Designing a minibinder against the NrdR ATP-cone domain

An arginine on a loop, set between a tyrosine and a nearby phenylalanine, marks this site on the ATP-cone domain of the transcriptional repressor NrdR from Streptomyces coelicolor. Every structure and outcome here reflects how a computational model sees the interface, and none comes from an experiment.

Target sequence: LMVVKRSGVTEPFSRTKVINGVRKACQGRPVTEDALAQLGQRVEEAVRATGSAELTTHDVGLAILGPLQELDLVAYLRFASVYRAFDSLED

Starting binder, 73 residues: MSKSEKKLIKAYQKAFLKNEDAIIKKFAKYPGYDEDNISDDEYDGNDDIIDHIISVISPFVKSFLKKYKKENQ

This is the structural model for those sequences.
């Protein structure tokens, strides 16, 4: 599974990168490393279940938002602001 | 997602968009910032630009939530 950056460069999907990015969004929040690891696993399982050989970094970010919202609302708002992905929150 | 959570998130989106230009200007103070590539290249917690972005947005989120709780108790 490859992640395609806007520049066109590809890299292998990394659960560690997901966890590290979410950890930063959780700064100062009551979120354990175990919860971060579980979120990273959940995100990896979801992206691999698509069966796609490639995803954009935007697709990865969107896959993080649902699990993150369940984990910590403050971290979710911080993370969603980075992606500026508010347009699909209609329900 | 609960009705109250949807309402809060929509209120946050409105507040963010109203202040977006000022927020983006603060993001852009990081050397090498590229507004068009931030979501592609910088979600990775191993990059110092993510630390900068979080430091900018965190007080905004905190201030919003404090005001929102007052108005919706």
């Amino acid at each position: 599974l490859m992640v395609v950056k806007r520049s066109g460069v590809t890299e292998p999907f990394s659960r560690t990168k997901v966890i590290n990015g979410v950890r930063k969004a959780c700064q100062g929040r009551p979120v354990t490393e175990d919860a971060l690891a579980q979120l990273g696993q959940r995100v990896e399982e979801a992206v691999r279940a698509t069966g796609s050989a490639e995803l954009t970094t935007h697709d990865v970010g969107l896959a993080i938002l649902g699990p993150l919202q369940e984990l910590d609302l403050v971290a979710y708002l911080r993370f969603a602001s980075v992606y500026r992905a508010f347009d699909s929150l209609e329900d | 997602m609960s009705k109250s959570e949807k309402k809060l998130i929509k209120a946050y989106q409105k507040a963010f968009l109203k202040n977006e230009d000022a927020i983006i200007k603060k993001f852009a103070k990081y050397p090498g910032y590229d507004e068009d590539n931030i979501s592609d290249d910088e979600y990775d917690g191993n990059d110092d630009i993510i630390d900068h972005i979080i430091s900018v947005i965190s007080p905004f989120v905190k201030s919003f939530l404090k005001k929102y709780k007052k108005e919706n108790q």

The binder's first helix lies against target Leu73, Leu77, Arg84 and Phe86. Its second reaches target Arg6, Thr57 and Tyr83, and its third runs from target Lys24 to Arg78. Each candidate is made from the best design so far, called the baseline, and compared with it.

1. Q: What follows from changing binder tyrosine 12 to aspartate and glycine 45 to leucine? A: The pair is predicted to destabilize the complex greatly. In the first helix, Tyr12 rests against target Leu77 and Phe86 and hydrogen-bonds to Ser81, while the loop backbone at Gly45 bonds to target Lys24. The candidate cannot be placed reliably. A charge on a hydrophobic patch or a strained loop could be responsible.

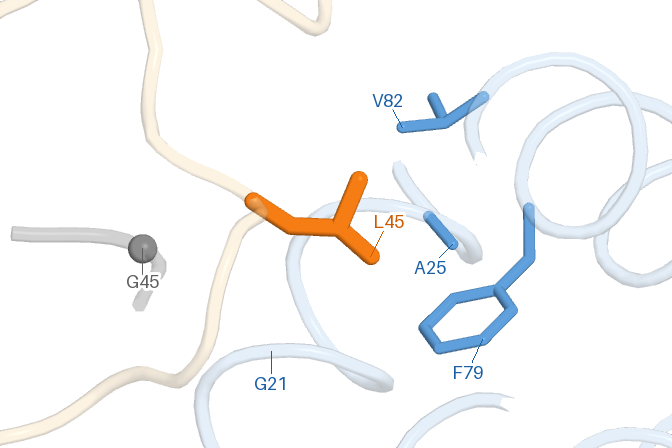
Glycine 45 to leucine near target Gly21, Ala25, Phe79 and Val82, with the old binder overlaid on the new pose (old residue gray, new orange, target blue). Only one of the repeated predictions is pictured each time, with dashes for its possible hydrogen bonds; the discussion ignores those that don't recur across predictions.

2. Q: How does the binder fare with aspartate 36 to glutamine, aspartate 40 to tryptophan and leucine 65 to tyrosine? A: These substitutions are predicted to destabilize the complex. Gln36 keeps a backbone bond to target Arg6, and Tyr65 leans on target Val74. In the second helix, Trp40 reaches target Val3, Val18 and Val60 but gives up the aspartate's salt bridge to Arg6. The binder shifts and its Tyr43 loses target Lys17 and Thr57, suggesting that the bulky ring displaces useful contacts.

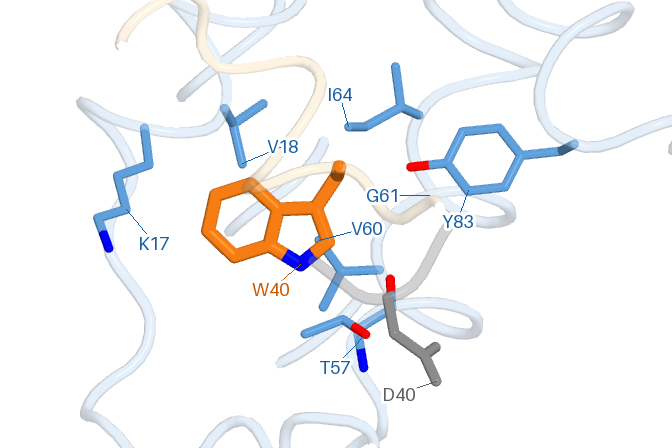
Aspartate 40 to tryptophan near target Lys17, Val18, Thr57 and Val60, with the old binder overlaid on the new pose.

3. Q: What about binder phenylalanine 16 to aspartate with aspartate 51 to glutamine? A: A much less stable complex is predicted, with no dependable arrangement. Phe16 in the first helix covers target Ser81, Arg84 and Phe86, and Asp51 in the third pairs with target Lys24. Losing either the aromatic surface or the salt bridge could explain this.

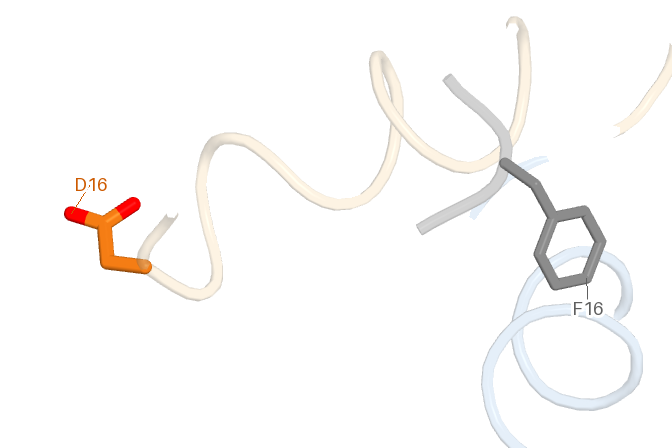
Phenylalanine 16 to aspartate, with the old binder overlaid on the new pose and no target residue near enough to draw.

4. Q: What do binder glutamate 5 to lysine and tyrosine 43 to tryptophan do? A: They are predicted to leave stability about the same, so neither is kept. Lys5 bonds to the backbone of target Gln69. Trp43 extends beyond target Lys17 and Thr57 to hydrophobic residues including Val18, Val60 and Phe79. Binder Glu20 and Glu35 lose their salt bridges to target Arg84, however, which may cancel the gain.

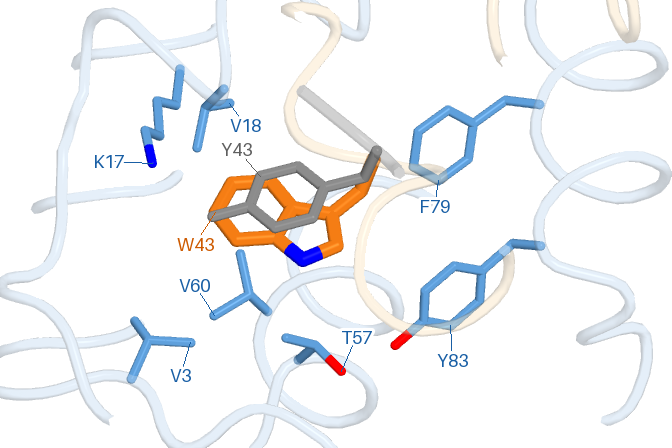
Tyrosine 43 to tryptophan among target Lys17, Val18, Thr57, Val60 and Phe79.

5. Q: What is the effect of binder serine 39 to phenylalanine and serine 58 to aspartate? A: Together they are predicted to destabilize the complex. Phe39 keeps target Tyr83 and adds Val82 and Thr57, while Asp58 turns a hydrogen bond with target Arg78 into a salt bridge. Elsewhere, binder Asp40 loses its bond to target Thr57, and binder Asp44 its salt bridge to target Lys17. Those losses, or the cost of stripping water from Asp58, may outweigh the additions.

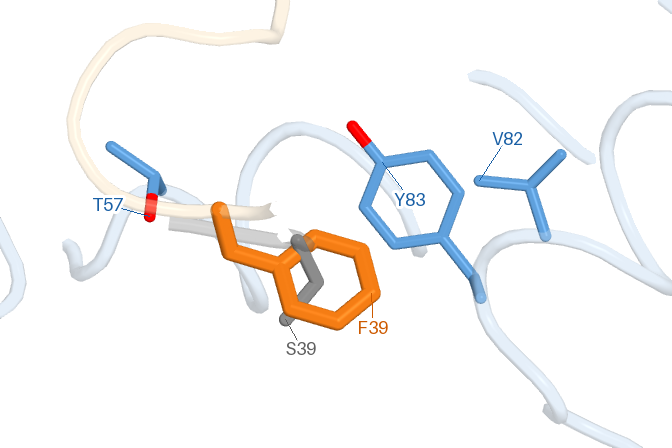
Serine 39 to phenylalanine beside target Thr57, Val82 and Tyr83.

6. Q: How do binder methionine 1 to threonine and tyrosine 12 to leucine compare with the baseline? A: They are predicted to destabilize the complex severely, leaving the binder's position uncertain. In the baseline, Met1 touches target Gln69. Leucine is hydrophobic but lacks the ring of Tyr12 and its hydroxyl for target Ser81, which seems the likelier cause.

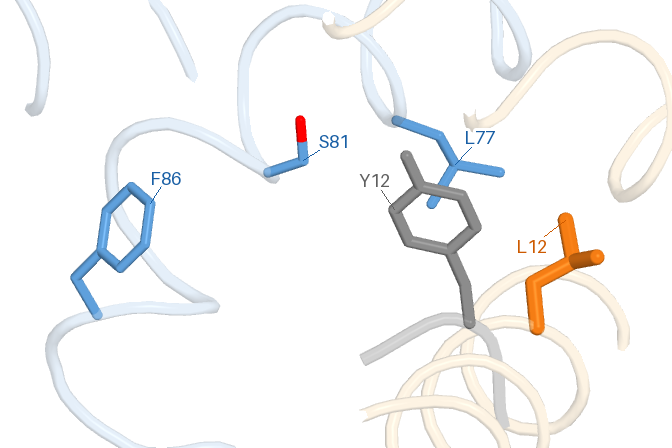
Tyrosine 12 to leucine beside target Leu77, Ser81 and Phe86.

7. Q: What comes of binder lysine 25 to alanine and serine 39 to histidine? A: The pair is predicted to stabilize the complex, and both enter the baseline. Position 25 makes no lasting target contact either way. Where serine meets only target Tyr83, His39 also lies against Thr57 and His58, and binder Asp47 gains a salt bridge to target Lys24. The ring's wider reach plausibly helps, though it is not tested alone.

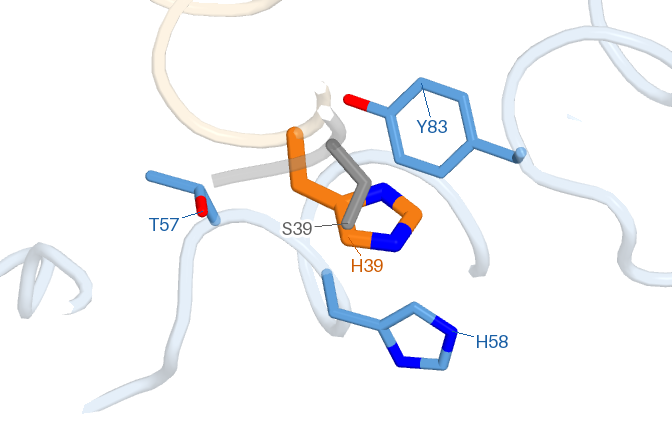
Serine 39 to histidine beside target Thr57, His58 and Tyr83.

8. Q: What happens with binder leucine 8 to phenylalanine, aspartate 40 to leucine and valine 61 to histidine? A: Strong destabilization is predicted, and no trustworthy placement emerges. In the baseline, Leu8 meets target Leu73, Val61 meets target Leu77 and Arg78, and Asp40 hydrogen-bonds to target Thr57 and the Arg6 backbone. A leucine side chain cannot make those bonds, and the new rings may crowd their neighbours.

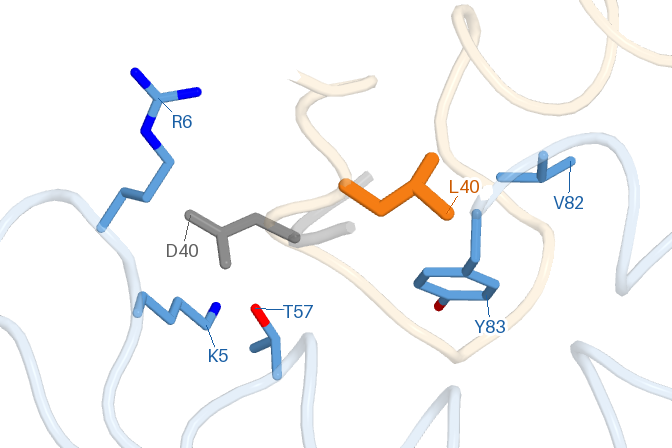
Aspartate 40 to leucine near target Lys5, Arg6 and Thr57.

9. Q: How does the binder respond to histidine 39 to tyrosine, isoleucine 50 to threonine and serine 58 to threonine? A: The set is predicted to destabilize the complex. Tyr39 exchanges target Thr57 for Arg6, whose backbone loses its bond to binder Asp40. In the third helix, Thr50 still touches target Lys24 and Thr58 still bonds to target Arg78. The longer ring may disturb its polar surroundings, although Thr50 also offers less hydrophobic surface.

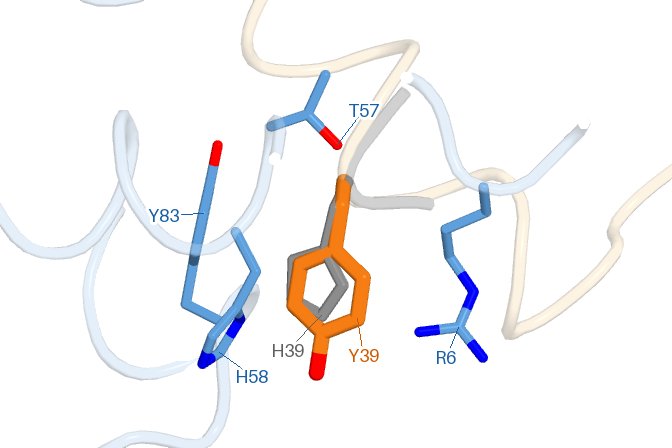
Histidine 39 to tyrosine among target Arg6, Thr57, His58 and Tyr83.

10. Q: What results from binder phenylalanine 16 to asparagine, aspartate 51 to glutamate and leucine 65 to phenylalanine? A: The complex is predicted to be far less stable, and its geometry is unresolved. Glu51 retains the charge that pairs with target Lys24, while Phe65 enlarges a side chain resting on target Leu77. Suspicion falls mainly on removing the Phe16 ring from target Arg84 and Phe86, as in candidate 3.

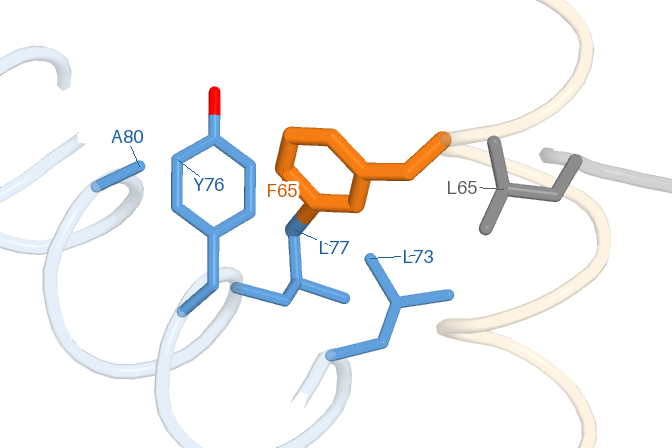
Leucine 65 to phenylalanine near target Leu73, Tyr76, Leu77 and Ala80, with the old binder overlaid on the new pose.

11. Q: What about binder tyrosine 12 to isoleucine with glutamine 13 to serine? A: These are predicted to destabilize the complex sharply, and the binder finds no convincing position. Both original residues lie against target Phe86. Shorter side chains probably uncover that ring, and isoleucine has no hydroxyl to offer target Ser81.

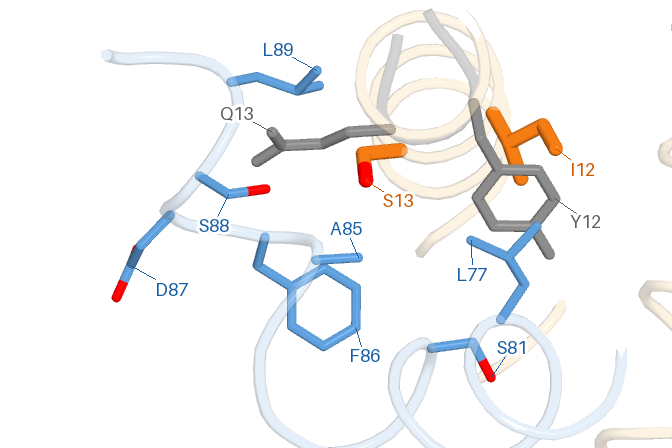
Tyrosine 12 to isoleucine and glutamine 13 to serine near target Leu77, Ser81, Phe86 and Leu89.

12. Q: What do binder isoleucine 54 to methionine and serine 58 to alanine do? A: They are predicted to stabilize the complex slightly, and both join the baseline. Position 54 moves its contact from target Lys24 to Ala25. Ala58 rests on target Arg78 without serine's hydrogen bond, and binder Ile57 gains target Val82. Both new residues favor helices and may seat the third helix a little better.

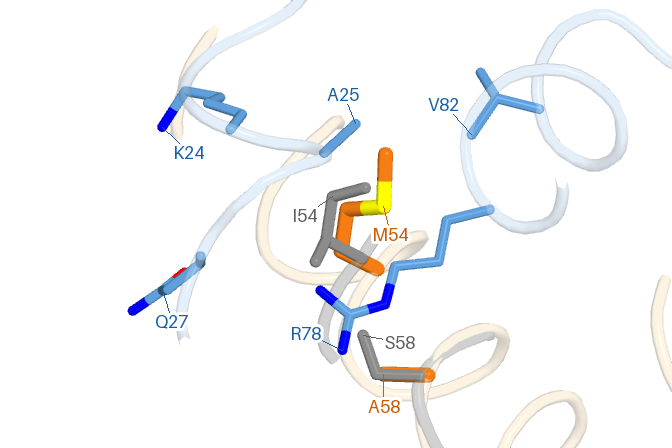
Isoleucine 54 to methionine and serine 58 to alanine near target Lys24, Ala25, Arg78 and Val82.

13. Q: Where do binder glutamine 13 to glutamate and isoleucine 24 to leucine lead? A: Predicted stability is essentially unchanged, and the baseline stands. Glu13 leaves target Phe86 and only grazes Tyr76 and Arg84, while position 24 switches from target Arg84 to Leu89. Binder Tyr12 and Phe16 also lose target Phe86, but binder Phe27 picks it up, so the exchanges may balance.

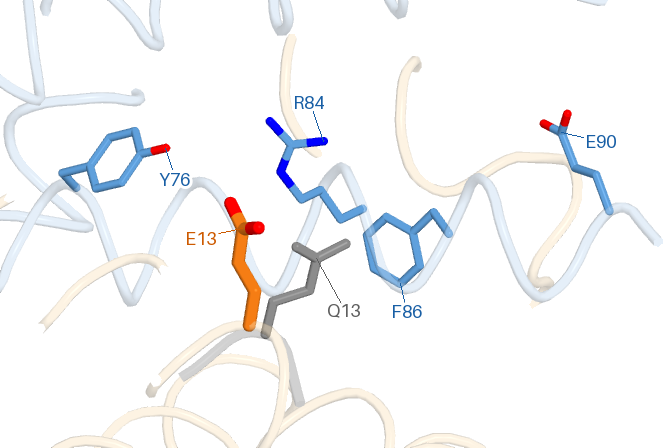
Glutamine 13 to glutamate near target Tyr76, Arg84, Phe86 and Glu90.

14. Q: On this baseline, what follows from binder histidine 39 to tyrosine, isoleucine 50 to threonine and alanine 58 to threonine? A: The combination is predicted to destabilize the complex greatly. Tyr39 bonds to target Thr57 and Arg84 but loses His58. Thr50 keeps target Lys24, Thr58 scarcely reaches target Arg78, and binder Ile9 loses target Gln69 and Leu73. The same residues fare poorly in candidate 9, but the contacts do not establish which is responsible.

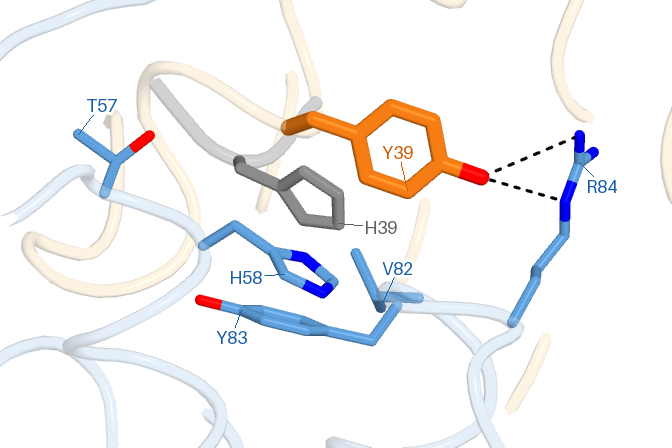
Histidine 39 to tyrosine among target Thr57, His58, Tyr83 and Arg84.

15. Q: How does the binder fare with glutamine 13 to glutamate, tyrosine 30 to glutamine and aspartate 48 to glycine? A: A large loss of stability is predicted. The binder shifts, its residues 12, 13 and 16 leave target Phe86, and its Glu20 loses the salt bridge to target Arg84. Positions 30 and 48 have no persistent target contact before or after. Since Glu13 is tolerated alongside Leu24 in candidate 13, the trouble may lie in the binder's fold, perhaps with glycine loosening the third helix.

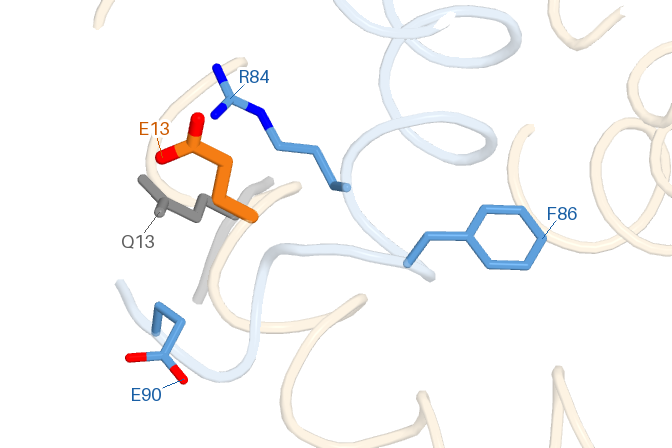
Glutamine 13 to glutamate near target Arg84, Phe86 and Glu90.

16. Q: What is the effect of binder tyrosine 12 to phenylalanine, phenylalanine 16 to asparagine and aspartate 40 to glutamate? A: They are predicted to destabilize the complex severely, with no reliable structure to inspect. Phe12 lacks the hydroxyl for target Ser81, Asn16 lacks the ring that covers target Arg84, and Glu40 may be too long for the bonds to target Arg6 and Thr57. Their effects cannot be separated.

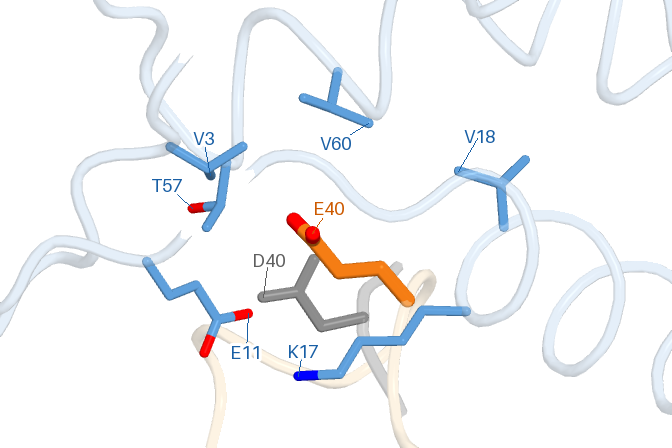
Aspartate 40 to glutamate near target Val3, Glu11, Lys17 and Thr57, with the old binder overlaid on the new pose.

17. Q: What comes of binder tyrosine 33 to phenylalanine, histidine 39 to phenylalanine and glutamate 42 to phenylalanine? A: The set is predicted to stabilize the complex and is carried forward. Loop position 33 still has no regular target partner. Phe39 keeps target Thr57, His58 and Tyr83, while position 42 moves from target Phe79 and Tyr83 to Val82. Binder Asp34 gains a salt bridge to target Arg6, though binder Ile24 loses target Arg84. Replacing a charge with a ring beside this hydrophobic patch may help, but no substitution is isolated.

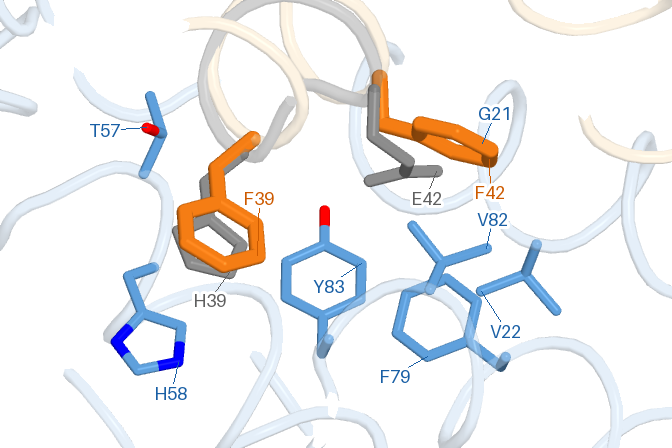
Histidine 39 to phenylalanine and glutamate 42 to phenylalanine near target Thr57, His58, Phe79, Val82 and Tyr83.

Candidate 17 is the best design, predicted to form a far more stable complex than the starting binder. It carries Ala25, Phe33, Phe39, Phe42, Met54 and Ala58.

Final sequence: MSKSEKKLIKAYQKAFLKNEDAIIAKFAKYPGFDEDNIFDDFYDGNDDIIDHIMSVIAPFVKSFLKKYKKENQ

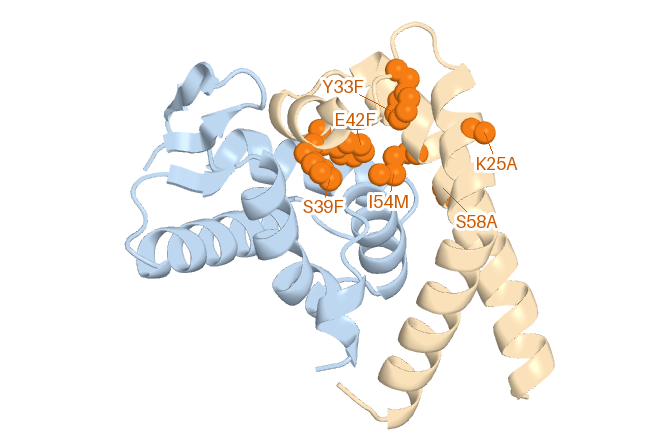
The final complex, with the target pale blue, the binder pale orange and side chains that differ from the start as orange spheres.

The predictions favor a first helix with Tyr12 against target Leu77, Ser81 and Phe86, and Phe16 against target Ser81 and Arg84. In the second helix they favor a short, hydrogen-bonding Asp40 beside target Arg6 and Thr57. Every candidate replacing one of these binder residues fares worse, always with other substitutions present.

Histidine or phenylalanine at binder position 39 suits target Thr57, His58 and Tyr83, although phenylalanine loses ground when paired with Asp58. The best design also sets nonpolar Phe42, Met54 and Ala58 against target Val82, Ala25 and Arg78, respectively. Around these, acidic side chains meet the target's positive charges: binder Glu20 and Glu35 at Arg84, Asp34 and Asp36 at Arg6, Asp44 at Lys5 and Lys17, and Asp47 and Asp51 at Lys24.

The predictions disfavor removing the aromatic rings at binder positions 12 and 16, combining Tyr39 with Thr50 and Thr58, and possibly placing glycine in the third helix. Added bulk appears to bring little when existing polar contacts are lost in exchange.